# Design review: a minibinder against a Campylobacterales cold-shock domain

The binder covers a face of the target made mostly of β-strands, where exposed aromatic side chains are bordered by charged and polar residues. The target is a CSD domain-containing protein from Campylobacterales, and the sequence shown may be just one domain of it. All structures here are models, and every outcome reflects a computed assessment of the interface rather than a measured affinity.

Target sequence: MSELKQGIVKFFNDSKGFGFIIPSEGGEELFVYRRNINKNEIGLRTLSNNQEVEFEIEENDRGLVAVNVTPK

Starting design, a 90-residue minibinder: SNKMKVISAEEAIDFNFLFLRFLRKVKELGRKRGLSEEEIQRIKDEAFAEQNRFDNETVVDVGEDAEEVVVPEEGYEKRKRAMEEVIAEQ

Backbone model:
């Protein structure tokens, strides 16, 4: 079963390639790496501030990370 | 001073995970001290605004394999220390 979550991009620093996502159902805020963002229609892995996204949550040795992040 | 410091991309990432640990501690301390969820959210919103401002003030040496970030040394060290102190609080 997929544990697909929804949330809002708090901000994404495009030059550094990371940012933060706020899950819509609550819970901990999440880090997002560019490499974990799916390409959009023009082939870019990027997010806009306040953009709606779908994602899954993983935990690494640093903390919680959003993965398989798809802009909506 | 207004000196700049070079840190690795890995350290810059660690700094942002430190921020997330800081947010978790802010929620924990707020609830322990009886703050409402609305007051806690306002504190978190301001913390995100500060993190965003600091993030926008840092300079990236952009290239195919950029591995370093340039930060204002005093501001960076002060913010890092402040977050670490909150995380350590009981």
């Amino acid at each position: 079963m997929s544990e697909l979550k929804q949330g809002i991009v708090k901000f994404f620093n495009d030059s550094k390639g990371f940012g933060f996502i706020i899950p819509s159902e609550g819970g901990e805020e999440l880090f997002v790496y560019r490499r974990n963002i799916n390409k959009n229609e023009i082939g870019l892995r990027t997010l806009s501030n306040n953009q709606e996204v779908e994602f899954e949550i993983e935990e690494n040795d640093r903390g919680l990370v959003a993965v398989n992040v798809t802009p909506k | 001073s207004n000196k700049m410091k070079v840190i690795s991309a890995e350290e810059a990432i660690d700094f942002n995970f430190l921020f997330l640990r800081f947010l978790r501690k802010v929620k924990e301390l707020g609830r322990k001290r009886g703050l409402s969820e609305e007051e806690i959210q306002r504190i978190k919103d301001e913390a995100f605004a500060e993190q965003n401002r600091f993030d926008n003030e840092t300079v990236v040496d952009v290239g195919e394999d950029a591995e370093e970030v340039v930060v204002p040394e005093e501001g960076y060290e002060k913010r890092k220390r402040a977050m670490e102190e909150v995380i350590a609080e009981q």

At the start, the binder's first helix lies across target F18, F20, F31 and Y33, reaching R62 on one side and E28 and E29 on the other. Its second helix meets target K10, F11, N13 and K16. Each trial mutates the current lead and is compared with it.

## Trial 1: position 48

F to Y at position 48, in the second helix, is predicted to be harmful. The phenylalanine rests against target K10, F11, F20, I22 and E29, whereas tyrosine loses I22 and E29. Binder D55 also lets go of target N13. The added hydroxyl may fit poorly in this largely nonpolar site. The starting design remains the current lead.

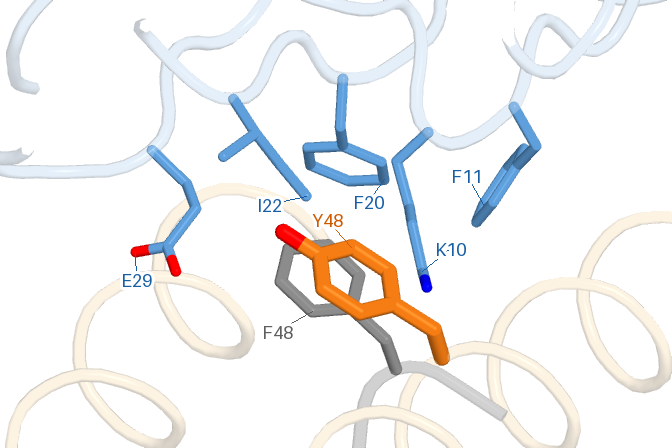
F to Y at position 48 beside target K10, F11, F20, I22 and E29, with the old side chain gray, the new one orange and target residues blue. These views use one predicted model apiece and draw its polar contacts as dashes; the text follows the consensus of the predictions, so the two can differ.

## Trial 2: positions 17 and 55

With F to K at position 17 and D to K at position 55, computed binding goes down sharply, and the model finds no reliable placement for the binder. In the current lead, binder F17 lies against target F31, Y33, R62, G63 and V65, while binder D55 forms a salt bridge with target K16. Each lysine would put positive charge near a positive target residue, though this trial cannot divide the blame.

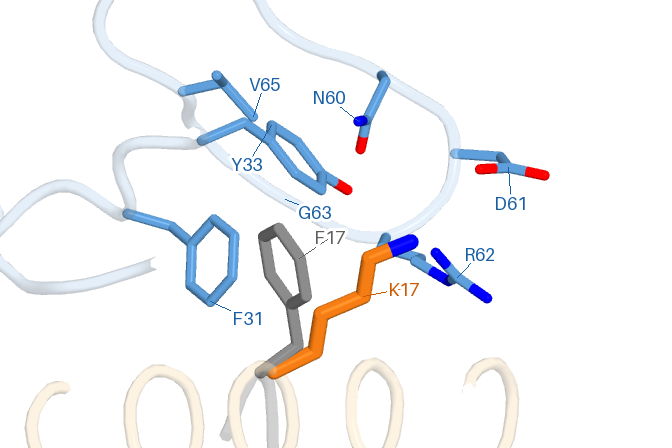
F to K at position 17, overlaid on the earlier pose, near target F31, Y33, R62 and V65.

## Trial 3: position 17

F to M at position 17, in the first helix, is expected to reduce affinity. Methionine keeps target F31, R62 and G63 but no longer reaches Y33 or V65. Binder L20 picks up target L30, while binder I13 loses target R62. A flexible nonpolar chain apparently fills this site less well than a broad, flat ring.

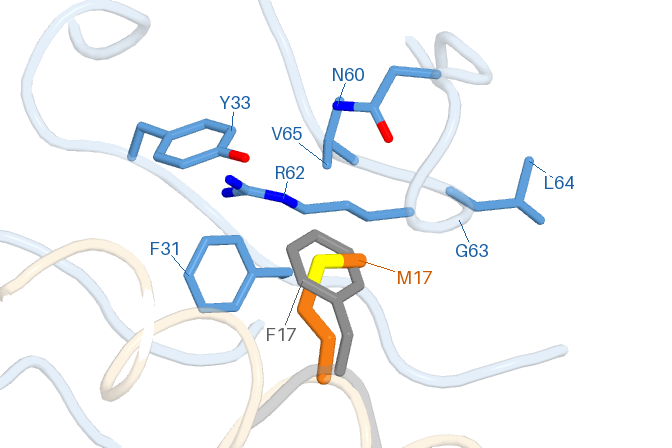
F to M at position 17 among target F31, Y33, R62, G63 and V65.

## Trial 4: positions 14 and 16

Combining D to A at position 14 with N to E at position 16 is predicted to be harmful. Alanine gives up the first helix's aspartate salt bridge to target R62. Glutamate keeps the asparagine's contacts with target F18, F20 and F31 and adds a salt bridge to K16, but binder D55 loses target N13. The cost could lie in the missing aspartate, in a charge placed against aromatic rings, or in both.

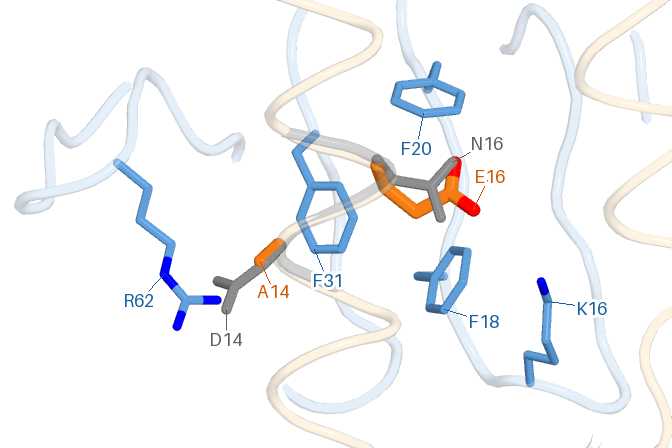
N to E at position 16 and D to A at position 14, with target K16, F18, F20, F31 and R62.

## Trial 5: position 55

D to K at position 55, now alone, makes computed binding go down steeply. The second helix's aspartate touches target F11, hydrogen bonds to N13 and pairs with K16; lysine only grazes K16. Binder F48 also loses target I22. Repulsion between the lysines is a plausible cause, and this mutation could by itself account for a large drop in trial 2.

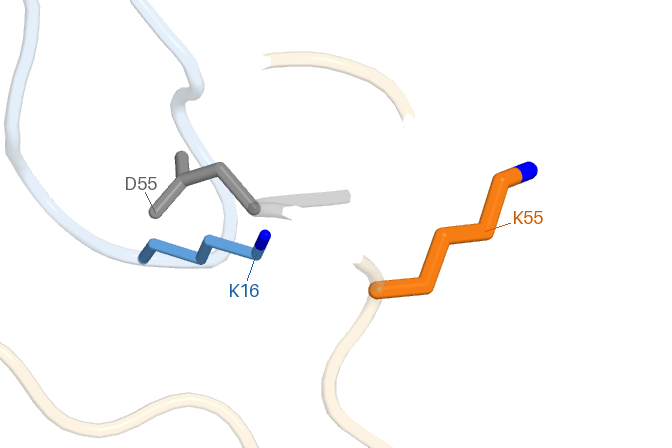
D to K at position 55 near target K16, with the old binder overlaid on the new pose.

## Trial 6: positions 16 and 27

N to F at position 16, together with K to E at position 27, is expected to reduce affinity greatly. The new ring touches target F18 and F31 but loses F20. Further along the first helix, a salt bridge to target E29 becomes a close encounter between negative charges. Binder D55 also loses its salt bridge to target K16. Charge repulsion is an obvious suspect, but the bulky ring may contribute.

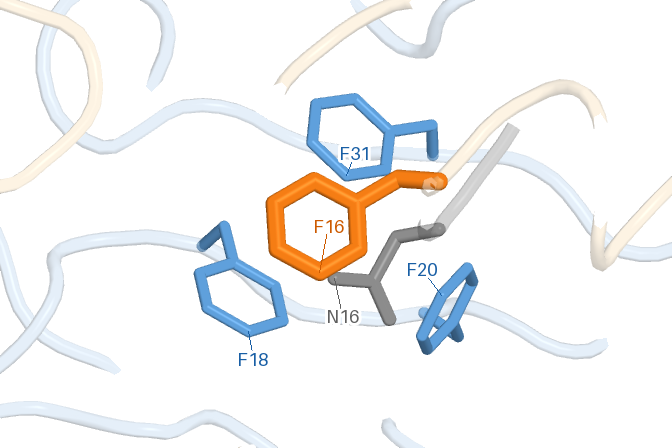
N to F at position 16 beside target F18, F20 and F31.

## Trial 7: position 55

D to L at position 55 is predicted to be helpful. Leucine surrenders the salt bridge to target K16 and the hydrogen bond to N13, but keeps the backbone hydrogen bond to K16 and lies against both F11 and F18. Binder N52 and N56 take over hydrogen bonding to target N13, although binder T58 loses its bond to target K16. Covering aromatic rings seems worth more here than the charge pair, and leucine does so without lysine's positive charge. This variant becomes the current lead.

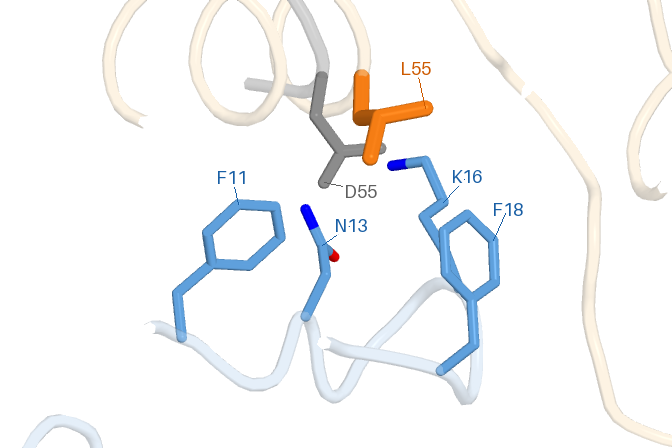
D to L at position 55 with target F11, N13, K16 and F18.

## Trial 8: positions 13 and 48

Computed binding goes down substantially with I to L at position 13 and F to H at position 48. In the first helix, leucine retains target Y33 and R62 and adds F31. Histidine gains a hydrogen bond to target E29 but loses I22, as tyrosine did. A polar ring may be a poor match for this site, though the leucine's share is unknown.

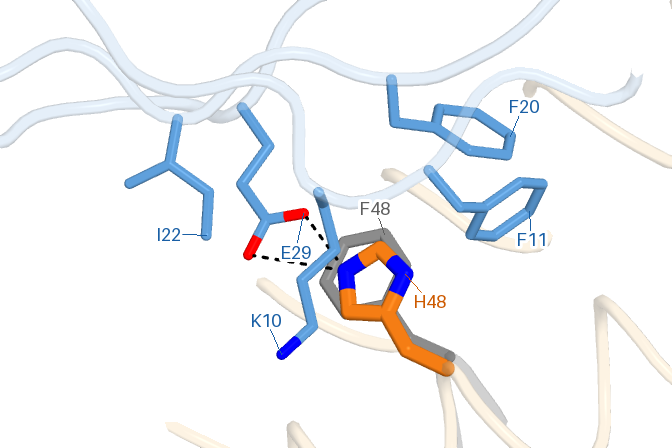
F to H at position 48 among target K10, F11, F20, I22 and E29.

## Trial 9: positions 13 and 20

The pair I to Y at position 13 and L to Y at position 20 is predicted to be very harmful, leaving the binding geometry uncertain. In the current lead, binder I13 touches target Y33 and R62, and binder L20 touches target F20 and E29. Either tyrosine may be too large to let the first helix settle onto the sheet.

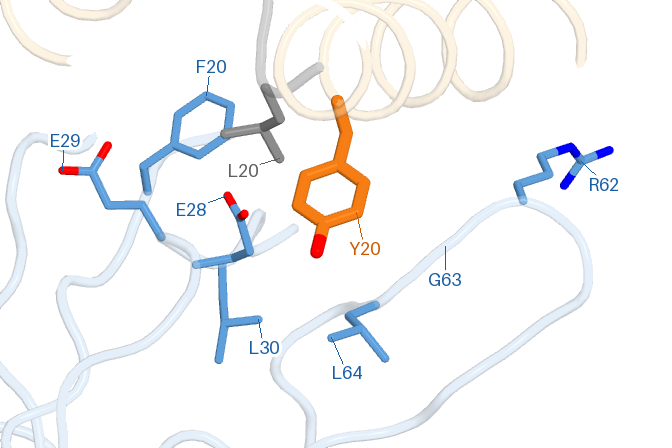
L to Y at position 20, shown with target F20, E28, E29, L30 and R62.

## Trial 10: positions 48 and 64

F to K at position 48 and E to K at position 64 are expected to reduce affinity severely, and no dependable pose emerges. Binder E64, in a loop, has no persistent target contact beforehand. The likelier cause is therefore the replacement of binder F48, which trades a well-packed ring for a positive charge near target K10, but neither mutation is tested alone.

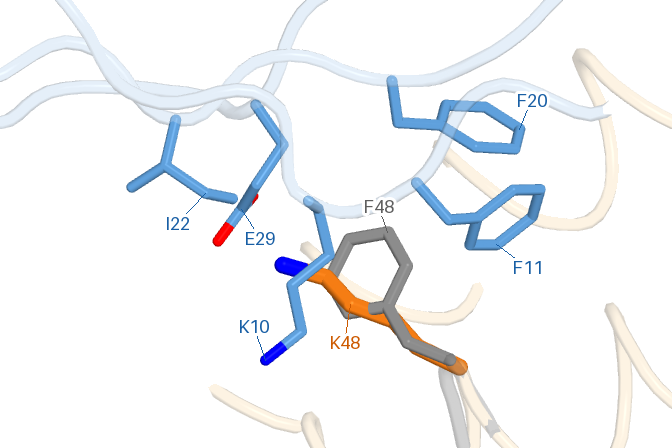
F to K at position 48, overlaid on the earlier pose, with target K10, F11, F20, I22 and E29.

## Trial 11: positions 15 and 56

With F to V at position 15 and N to D at position 56, computed binding goes up. Position 15, in the first helix, makes no lasting target contact with either side chain. In the second helix, aspartate preserves the hydrogen bond to target N13. Its charge might suit nearby target K16, but no new contact explains the gain. Both mutations enter the current lead.

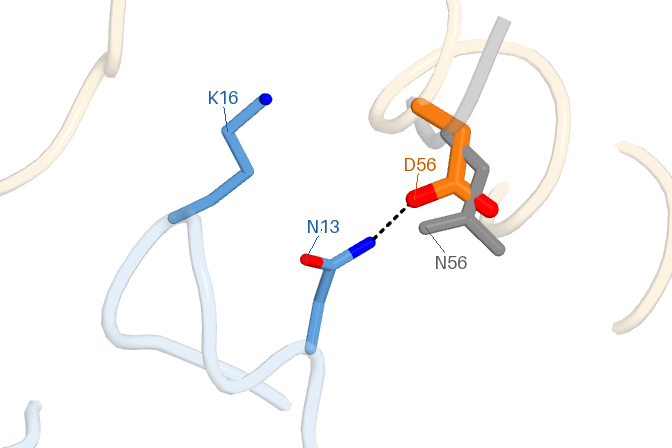
N to D at position 56 beside target N13 and K16.

## Trial 12: positions 44 and 45

Changing K to N at position 44 and D to Q at position 45 is predicted to be strongly harmful. These second-helix neighbors originally form salt bridges with target E29 and K10, respectively. Asparagine manages a hydrogen bond to E29, and glutamine scarcely reaches K10. The first helix also loses contacts with target F18, V65 and E29, suggesting that the charge pairs help seat the whole binder.

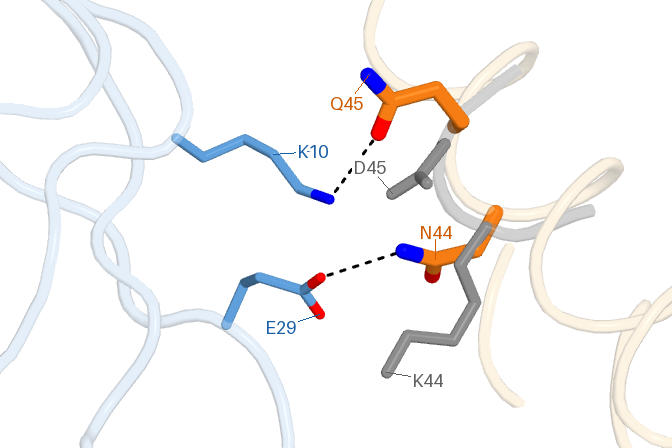
K to N at position 44 and D to Q at position 45, with target K10 and E29.

## Trial 13: positions 21 and 56

R to M at position 21 plus D to E at position 56 is expected to reduce affinity. The first-helix arginine only brushes target R62, and methionine makes no stable contact. Glutamate still hydrogen bonds to target N13. Binder N16 loses target F18, while binder Q51 gains target F20 and binder D61 gains target S15 and K16. These mixed changes do not clearly explain the decline.

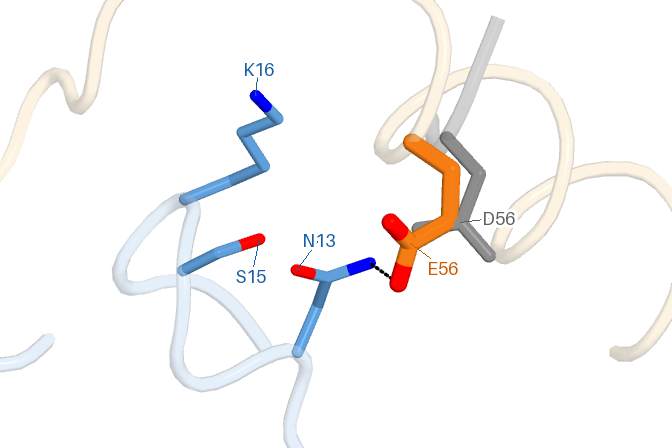
D to E at position 56 near target N13, S15 and K16.

## Trial 14: positions 9 and 59

Together, A to L at position 9 and V to I at position 59 are expected to enhance affinity. Neither original residue holds a steady contact. Leucine now reaches from the first helix to target F18 and Y33, while the loop isoleucine rests on target K16 and makes a backbone hydrogen bond with it. Binder L20, L23 and Q51 also gain target F31, E29 and F20, respectively. The larger side chains probably extend the covered surface, and both join the current lead.

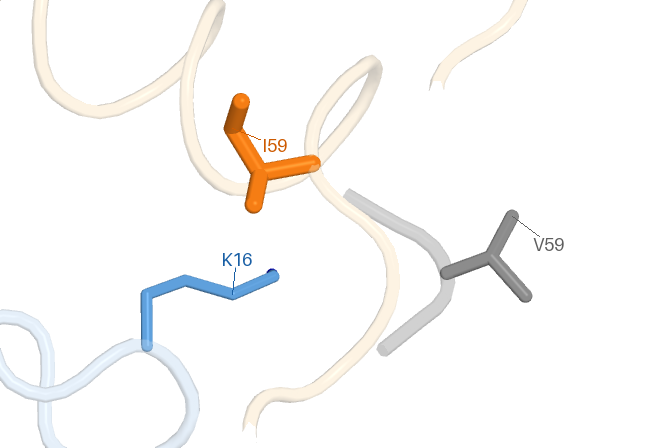
V to I at position 59 beside target K16, with the old binder overlaid on the new pose.

## Trial 15: positions 16 and 60

Computed binding goes down for N to H at position 16 with V to E at position 60. Histidine meets target F18, F20 and F31, just as asparagine does, and loop position 60 remains at the fringe of target K16. The contacts offer no explanation.

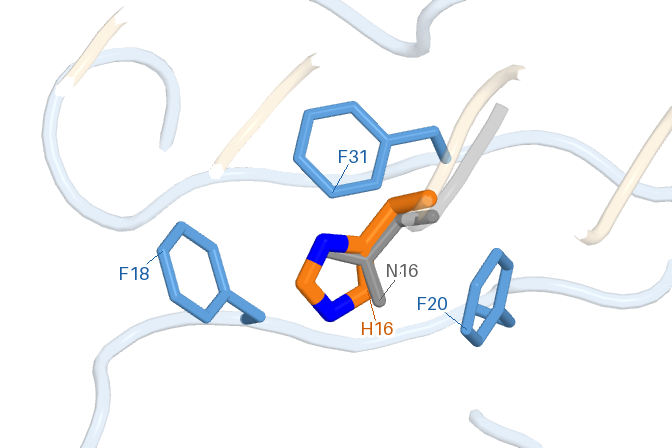
N to H at position 16 with target F18, F20 and F31.

## Trial 16: positions 16 and 63

N to H at position 16, this time with G to P at position 63, is predicted to be harmful. Histidine again keeps the aromatic contacts, and loop position 63 stays clear of the target. Binder E64 gains contact with target R34 and a salt bridge to R45, while binder Q51 loses target F20. Histidine is common to this decline and the previous one, which casts suspicion on it without isolating its effect.

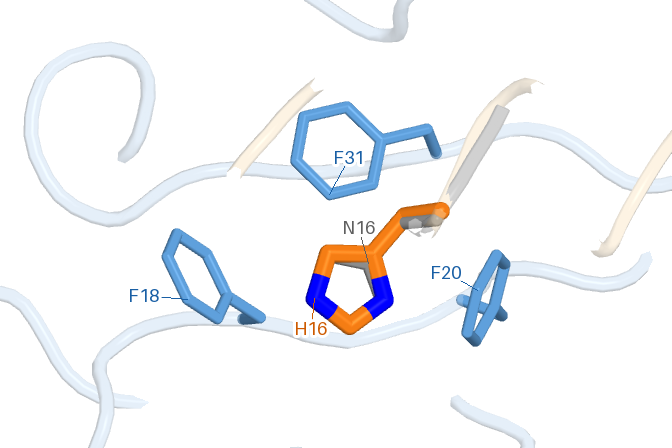
N to H at position 16 in this variant, against target F18, F20 and F31.

## Trial 17: positions 72 and 76

P to E at position 72 and Y to F at position 76 are jointly predicted to be helpful. They sit in the binder's second strand and third helix, with no sustained target contact before or after. Any benefit is presumably indirect, perhaps through the binder's own fold. The current lead takes on both.

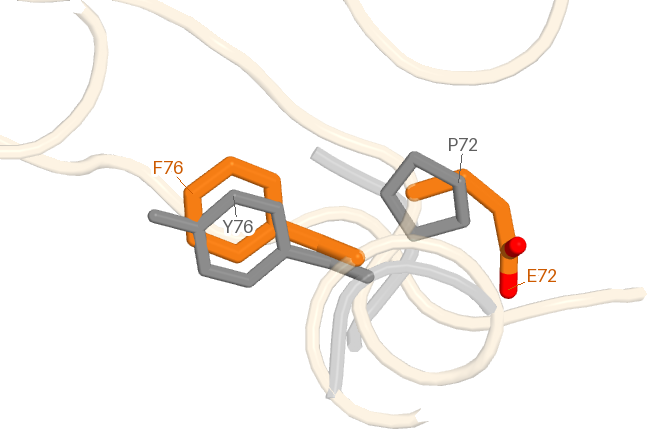
P to E at position 72 and Y to F at position 76, with no target residue close enough to draw.

## Trial 18: positions 19 and 24

For F to D at position 19 with R to M at position 24, computed binding goes down by a wide margin, and the binder cannot be placed with confidence. The first helix gives up both a ring against target F20 and a salt bridge to target E28. Either loss could matter, as could a new negative charge beside the aromatic patch.

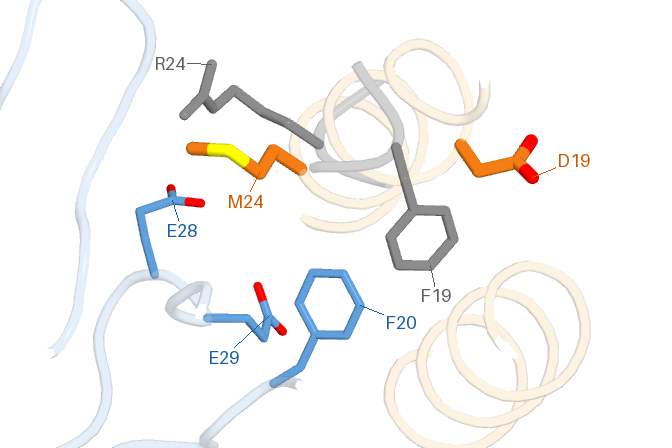
R to M at position 24 and F to D at position 19, overlaid on the earlier pose, with target F20, E28 and E29.

## The final design

The best design comes from trial 17 and carries the mutations of trials 7, 11, 14 and 17. Its interface is modelled with confidence, and its predicted binding is far better than that of the starting design.

Final sequence: SNKMKVISLEEAIDVNFLFLRFLRKVKELGRKRGLSEEEIQRIKDEAFAEQNRFLDETIVDVGEDAEEVVVEEEGFEKRKRAMEEVIAEQ

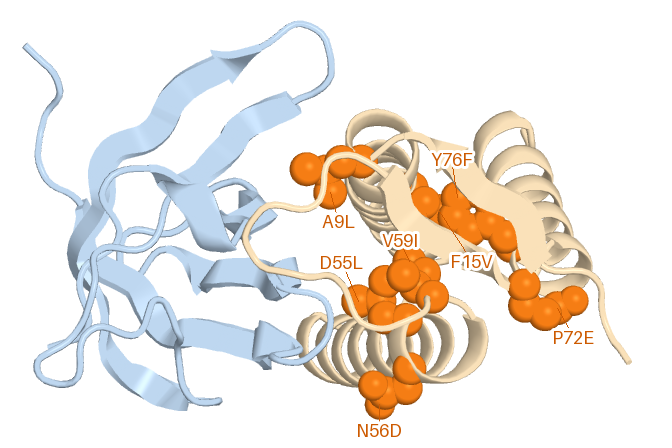
The whole final complex, with the target pale blue, the binder pale orange and side chains that differ from the start as orange spheres.

## What this target wants from a binder

The predictions favor broad nonpolar coverage of target F11, F18, F20, F31 and Y33. Binder positions 17 and 48 do best with phenylalanine, and position 55 with leucine; single mutations support each choice. Evidence from paired mutations favors L9 with I59, and keeping I13, F19 and L20. The small, neutral N16 appears to suit its place against the rings, although it is never changed alone.

Around this core, the models favor complementary charges: binder R24, K27 and K44 facing target E28 and E29, binder D45 facing target K10, and binder D14 facing target R62. Binder N52 and D56 supply hydrogen bonds to target N13. In the final model, the loop holding binder I59, D61 and V62 also engages target S15 and K16, and binder E64 pairs with target R45.

The predictions argue against lysine at binder position 55, polar replacements at 48, tyrosines together at 13 and 20, and removing or reversing the charges along the rim. A new salt bridge or hydrogen bond is not sufficient grounds for a mutation, since several variants gain one while their computed binding goes down.